Researcher: How can a small helical binder cover exposed aromatic and aliphatic side chains on a target's strands while also suiting the polar loops beside them? The target is a glyoxalase-like domain protein from Microbacterium laevaniformans: MTVSNLKSITLFVADQDAALAFYAHKLGFTVRQDVSNGEHRWLEVVPQNAQTGVLLLRPFPGIQAGTARGIMLAVPDVETAATELREAGVEVSGPTQMPWGLEATFSDPDGNGFVLSAA

The starting minibinder has 64 residues: SVNMKDLTFDELIERAKEKLPEEAKEAEEIANSKGYDDDDKKYFLFVYIGKKVGMEELLDAVNQ

Folding the sequences together gives this model.
Amino acid sequence: MTVSNLKSITLFVADQDAALAFYAHKLGFTVRQDVSNGEHRWLEVVPQNAQTGVLLLRPFPGIQAGTARGIMLAVPDVETAATELREAGVEVSGPTQMPWGLEATFSDPDGNGFVLSAA
Amino acid sequence: SVNMKDLTFDELIERAKEKLPEEAKEAEEIANSKGYDDDDKKYFLFVYIGKKVGMEELLDAVNQ
Repeated sequence: MTVSNLKSITLFVADQDAALAFYAHKLGFTVRQDVSNGEHRWLEVVPQNAQTGVLLLRPFPGIQAGTARGIMLAVPDVETAATELREAGVEVSGPTQMPWGLEATFSDPDGNGFVLSAA
Repeated sequence: SVNMKDLTFDELIERAKEKLPEEAKEAEEIANSKGYDDDDKKYFLFVYIGKKVGMEELLDAVNQ
């Protein structure tokens, strides 16, 4: 068996408008699909020029929002990215020097956790 | 982004069941096994079909 691609990941969020503002306006992701009838919404965002999307959905019964951890995002410069996120009002921990380079961490509004790492 | 404000969610779901009946049946069976109420079954069907055939295909089907 051979995996062809990582098609998308699903992150559960309590408020899709707040999530869109965070991912598009603070992280600079683009909207791949945003389909709504006002009641339910299919919201998929993607880092610029990336293939793997992030599907931002309201939880199903029994599912908690904000439980993802350790999603690694590549940036050109970790210190610059951390500074820009802080200026946008995001709480960022680090950067911390690891053997492979600097890492900084932050969470989305629901607590889904991310790691910034050099590209 | 695509806005479906001219359809209620119930109308969207009924059109999806009409146009994509096998996918809708699959979704309903899974949702029934999970014990979802009627509104959550409809939400699950929407997401299931979107993942199964792609959201563009779902929208094309319900807008016919």

Modeller: All structures and binding outcomes here are computational estimates, and none has been measured. Initially, binder helix 3 lies across target H40, W42, L57 and F60, helix 4 meets target V35, and binder M4 and F9 sit by target N37. Each mutant is built on the running best binder and replaces it only if predicted to be better.

Researcher: For M4Y, in the binder's opening loop, which way does binding move?

Modeller: Predicted binding stays about level, so methionine remains. Tyrosine keeps the contact with target N37 but not S36. Binder K42 gains a salt bridge to target E39 while binder F9 loses its packing, changes that may cancel.

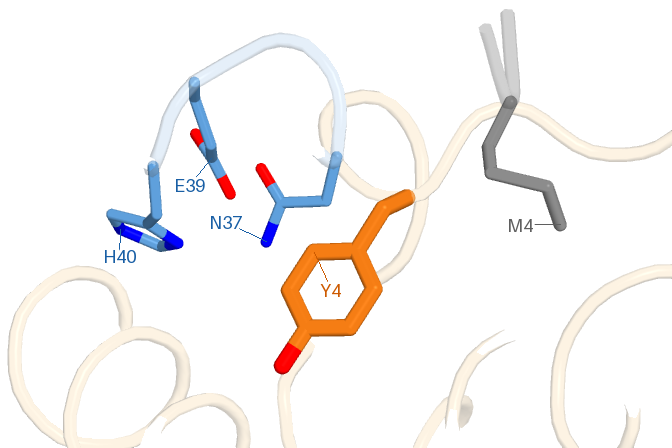
M4Y near target N37, E39 and H40, with the old binder overlaid on the new pose, the old side chain gray, the new orange and the target blue. These views use one predicted model apiece and draw its polar contacts as dashes; only those that persist from model to model count as bonds in the text.

Researcher: True or false: Y36M/E56R would favor binding.

Modeller: False; it is predicted to disfavor binding heavily. Binder loop residue Y36 rests on target P61, and E56 in helix 4 grazes target Q33. The mutant has no reliable pose, and neither mutation can be singled out.

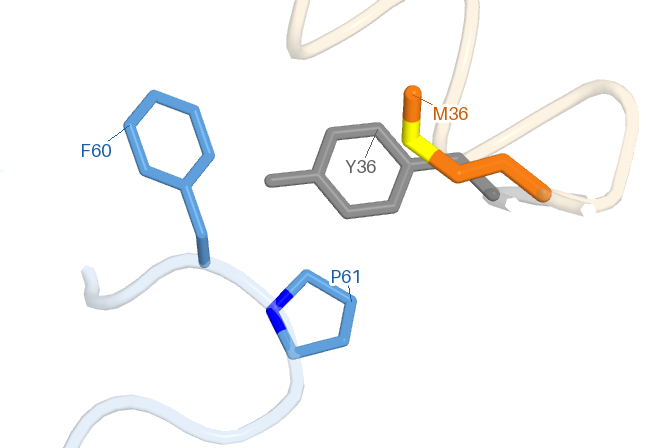
Y36M beside target F60 and P61.

Researcher: Consider Y43V, in helix 3. Does it raise, lower or preserve binding?

Modeller: It lowers predicted binding sharply. Tyrosine lies against target H40, R58 and F60 and hydrogen-bonds to the R58 backbone. Valine yields no convincing placement, probably because it lacks both the reach and the hydroxyl.

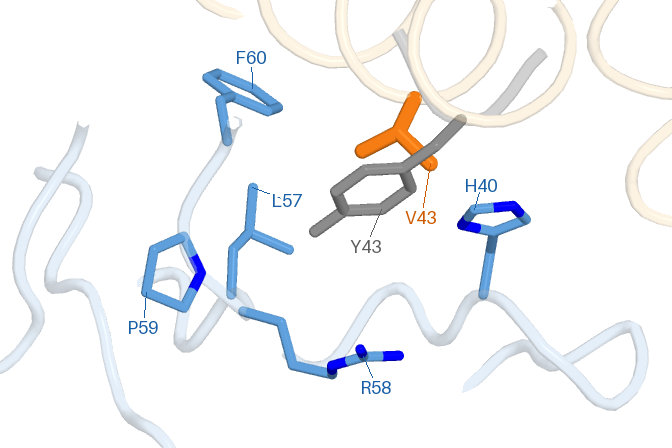
Y43V among target H40, R58 and F60.

Researcher: What consequence does F9E, in helix 1, have?

Modeller: Modelled binding becomes much stronger, making this the running best. Glutamate keeps phenylalanine's contacts with target N37 and H40, adds G38 and hydrogen-bonds to the E39 backbone. Binder L7 and L12 also engage target N37. A carboxylate can accept a backbone amide's hydrogen bond, which may suit this loop better than a nonpolar ring.

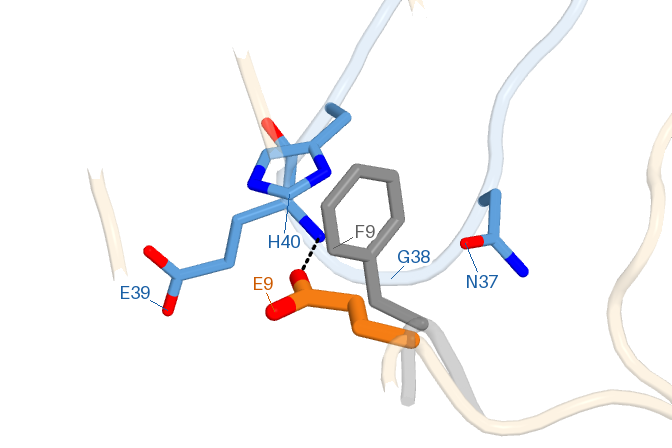
F9E beside target N37, G38, E39 and H40.

Researcher: Which direction does binding take with K52T, in helix 3?

Modeller: Essentially neither, in the prediction, so the F9E design stays. Neither lysine nor threonine touches the target consistently, which probably explains the tolerance.

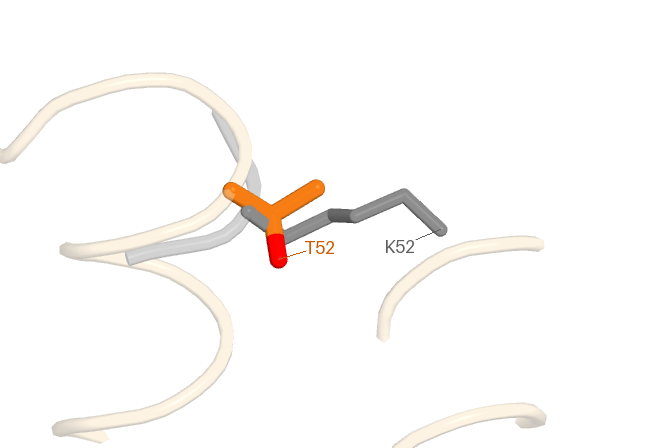
K52T, with no target residue close enough to draw.

Researcher: True or false: M4P/E9L would improve on the running best.

Modeller: False; computed binding is far weaker. Leucine touches target N37 and H40 but loses the bond to the E39 backbone. Proline has no amide hydrogen, and the binder's opening loop loses its backbone pairing with target D34 and S36. Either loss could matter.

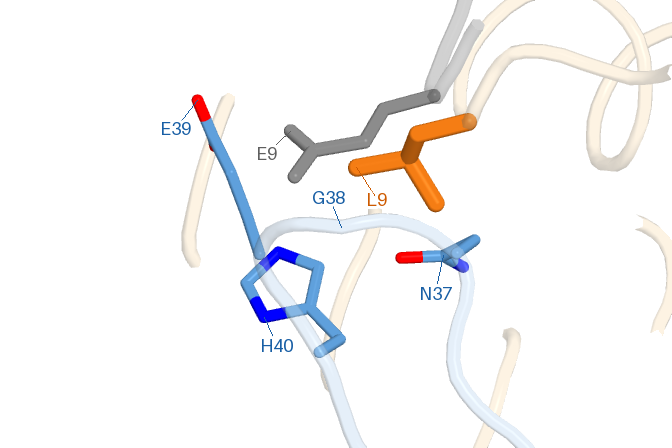
E9L beside target N37, E39 and H40.

Researcher: Does E9Y/Y43R raise, lower or preserve binding?

Modeller: It greatly lowers expected binding. Binder Y9 has no lasting hold on the target. Binder R43 hydrogen-bonds to the backbone of target R58 and P59, but brings positive charge near R58. Lost loop contacts and repulsion may both contribute.

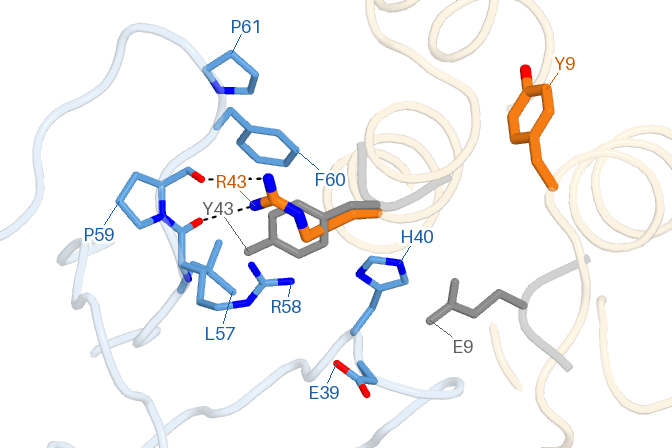
E9Y/Y43R with target E39, H40, R58 and F60.

Researcher: What does E9D do to binding?

Modeller: Predicted binding becomes much weaker. Aspartate only skims target N37, G38 and H40, and the bond to the E39 backbone disappears. With the same charge but one methylene fewer, it suggests that reach matters here.

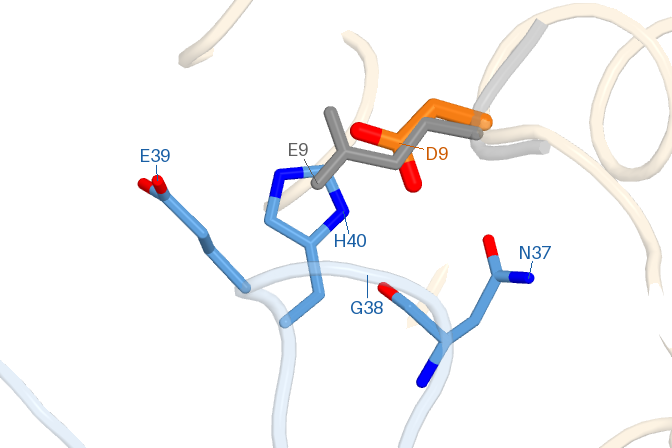
E9D beside target N37, G38, E39 and H40.

Researcher: For F44L/V47F, in helix 3, which way does binding go?

Modeller: Steeply downward, by the prediction. Both original residues lean on target F60, and binder V47 also meets target L57. No dependable pose emerges; shrinking one side chain while enlarging its neighbor may spoil the fit, although both stay hydrophobic.

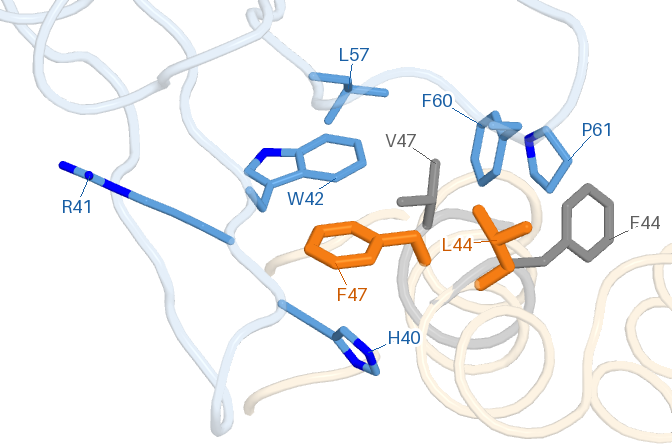
F44L/V47F overlaid on the earlier pose, near target W42, L57 and F60.

Researcher: True or false: Y36E/F46M would favor binding.

Modeller: False; modelled binding is far worse. Binder F46, in helix 3, nestles among target V35, N37, H40, R41 and W42, while binder Y36 covers target P61. Losing either ring could explain why the mutant cannot be placed reliably.

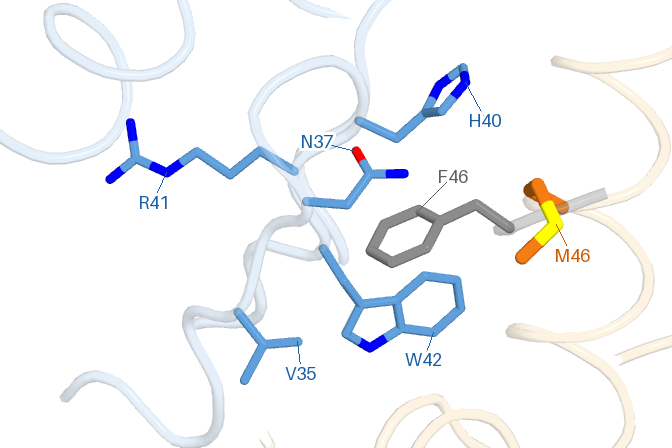
F46M among target V35, H40 and W42.

Researcher: Consider E9N/F46I. Is binding raised, lowered or preserved?

Modeller: It is predicted to be greatly lowered. Asparagine still hydrogen-bonds to target N37 and, through its own backbone, to target E39. Isoleucine keeps only target H40 from the ring's former partners, and backbone pairing with target S36 goes. The new polar contacts apparently cannot compensate.

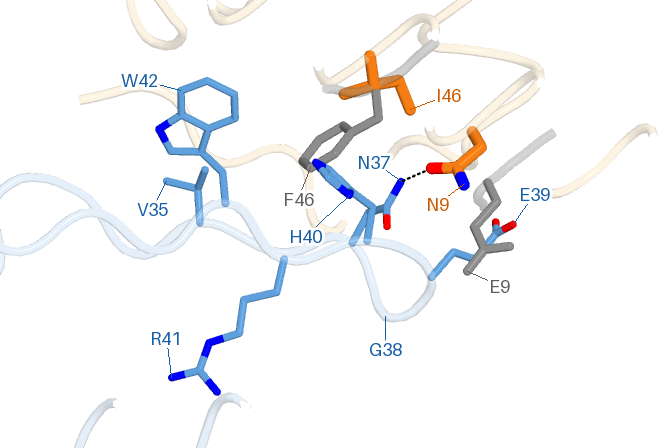
E9N/F46I with target N37, E39, H40 and W42.

Researcher: What follows from M55H, in helix 4?

Modeller: Computed binding becomes much weaker. Methionine lies against target V35 and W42, whereas histidine leaves the pose uncertain. A rigid, polar ring probably suits that greasy patch less than a flexible, nonpolar chain.

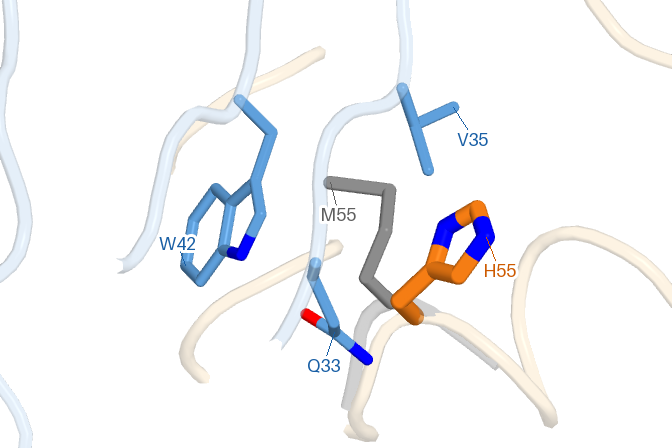
M55H near target Q33, V35 and W42.

Researcher: In which direction does M4Q/F46N move binding?

Modeller: Predicted binding deteriorates severely. Binder M4 touches target V35 and N37 and pairs with the S36 backbone, but the mutant has no trustworthy pose. Trading the ring beside target W42 for a small amide is plausibly costly, though glutamine may contribute.

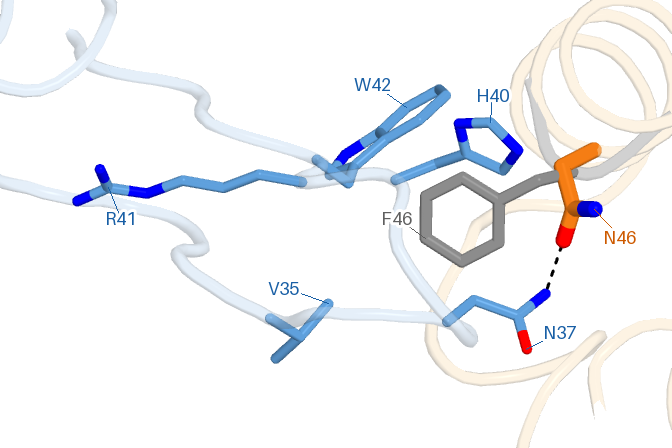
F46N among target N37, H40 and W42.

Researcher: True or false: F46R/E56R would help binding.

Modeller: False; it is expected to hurt badly. Positive charges replace the ring beside target R41 and W42 and the acid near target Q33. Burying arginine could be expensive, but there is no credible pose to confirm that.

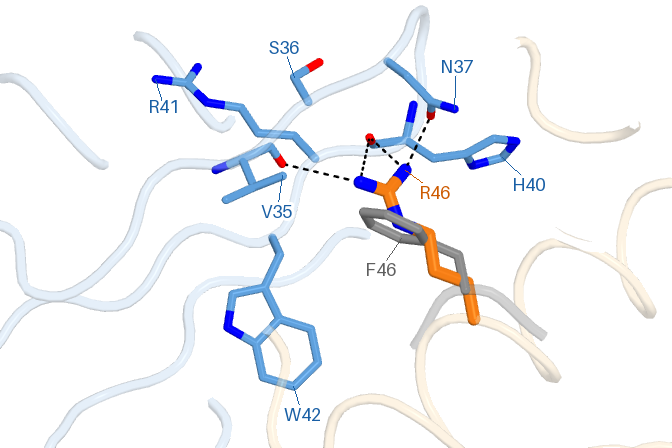
F46R near target H40, R41 and W42.

Researcher: Take K42L/F46W, both in helix 3. Does binding rise, fall or hold?

Modeller: Modelled binding falls a long way. Leucine, like lysine, just brushes target H40. Tryptophan retains target V35, N37 and H40 but loses R41 and W42, and the opening loop loses hydrogen bonds to target S36 and N37. The larger ring may fit poorly.

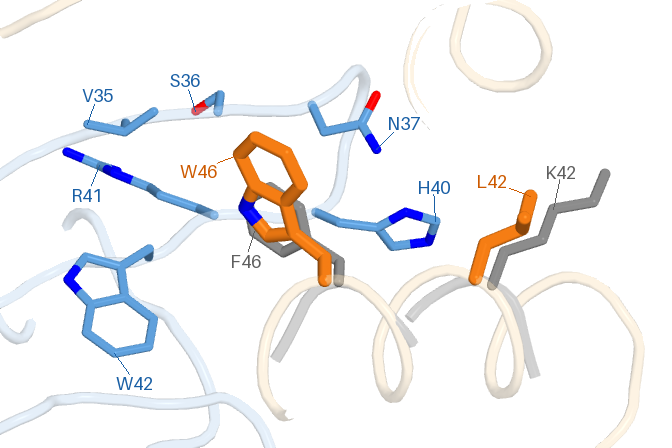
K42L/F46W with target N37, H40 and W42.

Researcher: What consequence does K42L/G50I have?

Modeller: Predicted binding becomes far weaker. Binder K42 and G50, in helix 3, lightly touch target H40 and W42 respectively. Isoleucine may crowd that tryptophan, but the pose is unresolved and K42L could share responsibility.

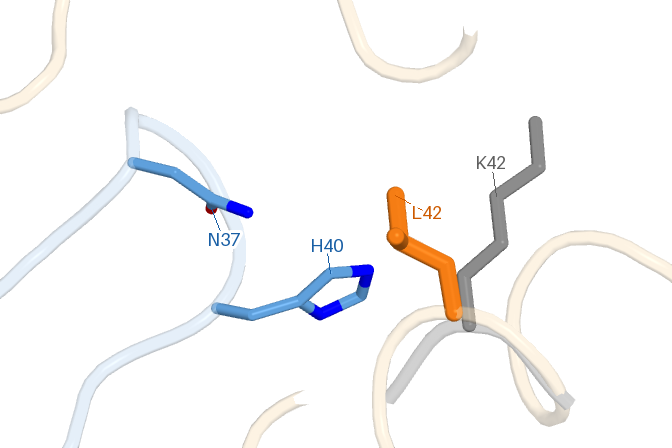
K42L near target N37 and H40.

Researcher: For N32D/K51L, which way does binding shift?

Modeller: Upward: predicted binding improves, and both mutations join F9E in the running best. Binder position 32, in helix 2, has no persistent target contact before or after. In helix 3, leucine gives up lysine's hydrogen bond to target T10 but stays against W42. A nonpolar neighbor may suit that ring, although neither mutation is tested alone.

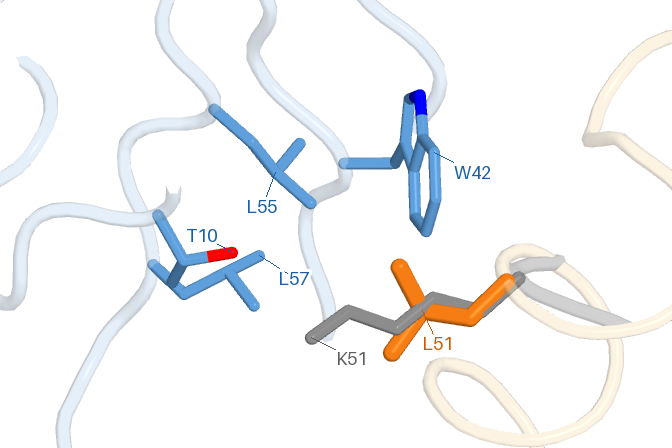
K51L with target T10, W42, L55 and L57.

Researcher: True or false: M55W/E56A would favor binding.

Modeller: False; it strongly disfavors computed binding. Tryptophan may be too bulky for methionine's place against target V35 and W42, while alanine removes an acid at the edge of target Q33. The mutant finds no settled pose, and the effects cannot be separated.

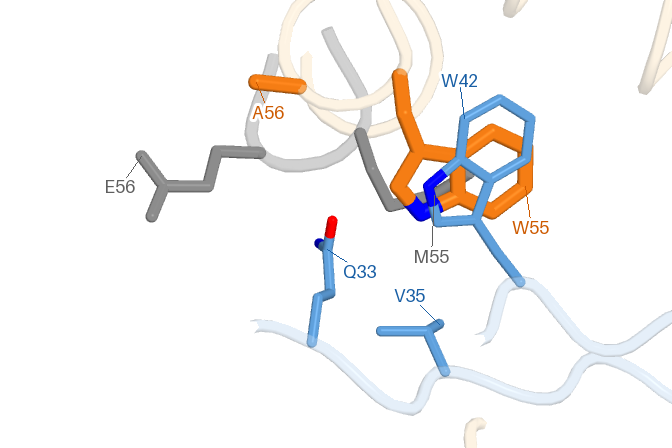
M55W/E56A near target Q33, V35 and W42.

Researcher: Consider M4Y/K34L. Does it raise, lower or preserve binding?

Modeller: It raises predicted binding and becomes the running best. Binder position 4 keeps its backbone hydrogen bond to target N37, while its packing shifts from there to target V35. Binder position 34, in helix 2, makes no stable target contact either way. M4Y alone is neutral in the starting design, so the gain may reflect K34L or the changed background; the contacts do not decide.

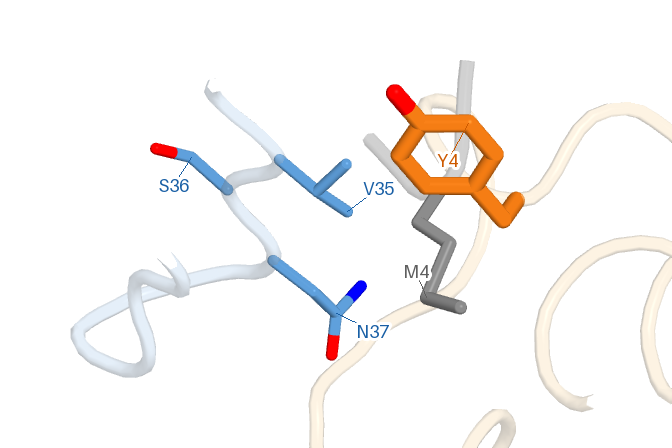
M4Y beside target V35, S36 and N37.

Researcher: Which design is best overall?

Modeller: The one carrying M4Y/F9E/N32D/K34L/K51L, with a confidently modelled interface and predicted binding far better than at the start: SVNYKDLTEDELIERAKEKLPEEAKEAEEIADSLGYDDDDKKYFLFVYIGLKVGMEELLDAVNQ

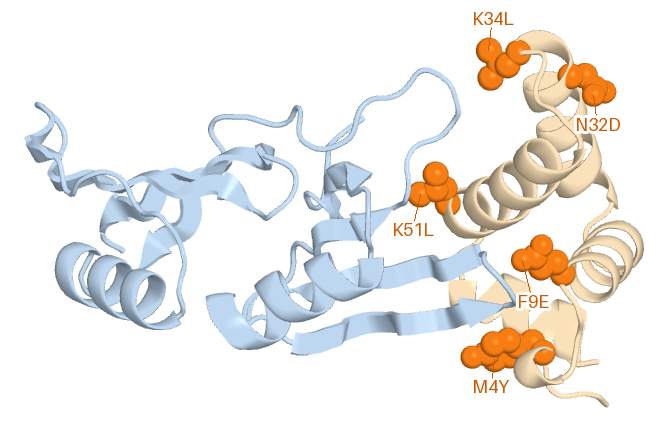
The final complex, with the target pale blue, the binder pale orange and side chains that differ from the start as orange spheres.

Researcher: What does this target want from a binder?

Modeller: The predictions favor a closely fitted hydrophobic core with hydrogen bonds along its edge. Single mutations give the clearest support to binder E9, long enough to reach the target E39 backbone; binder Y43, spanning target H40, R58 and F60; and flexible binder M55 against target V35 and W42.

Paired mutations suggest, less firmly, keeping binder F46 against target H40, R41 and W42, binder F44 and V47 over target F60, and binder Y36 on target P61. Beside target W42, they favor tiny G50 and nonpolar L51 on the binder. In the best model, the backbone of binder Y4 and L7 also holds target N37.

The predictions argue against shortening the binder's glutamate at 9, putting a small side chain at 43, replacing the phenylalanine at 46, or introducing rings at 55. Matching charge or hydrophobicity appears insufficient here unless length and shape also fit.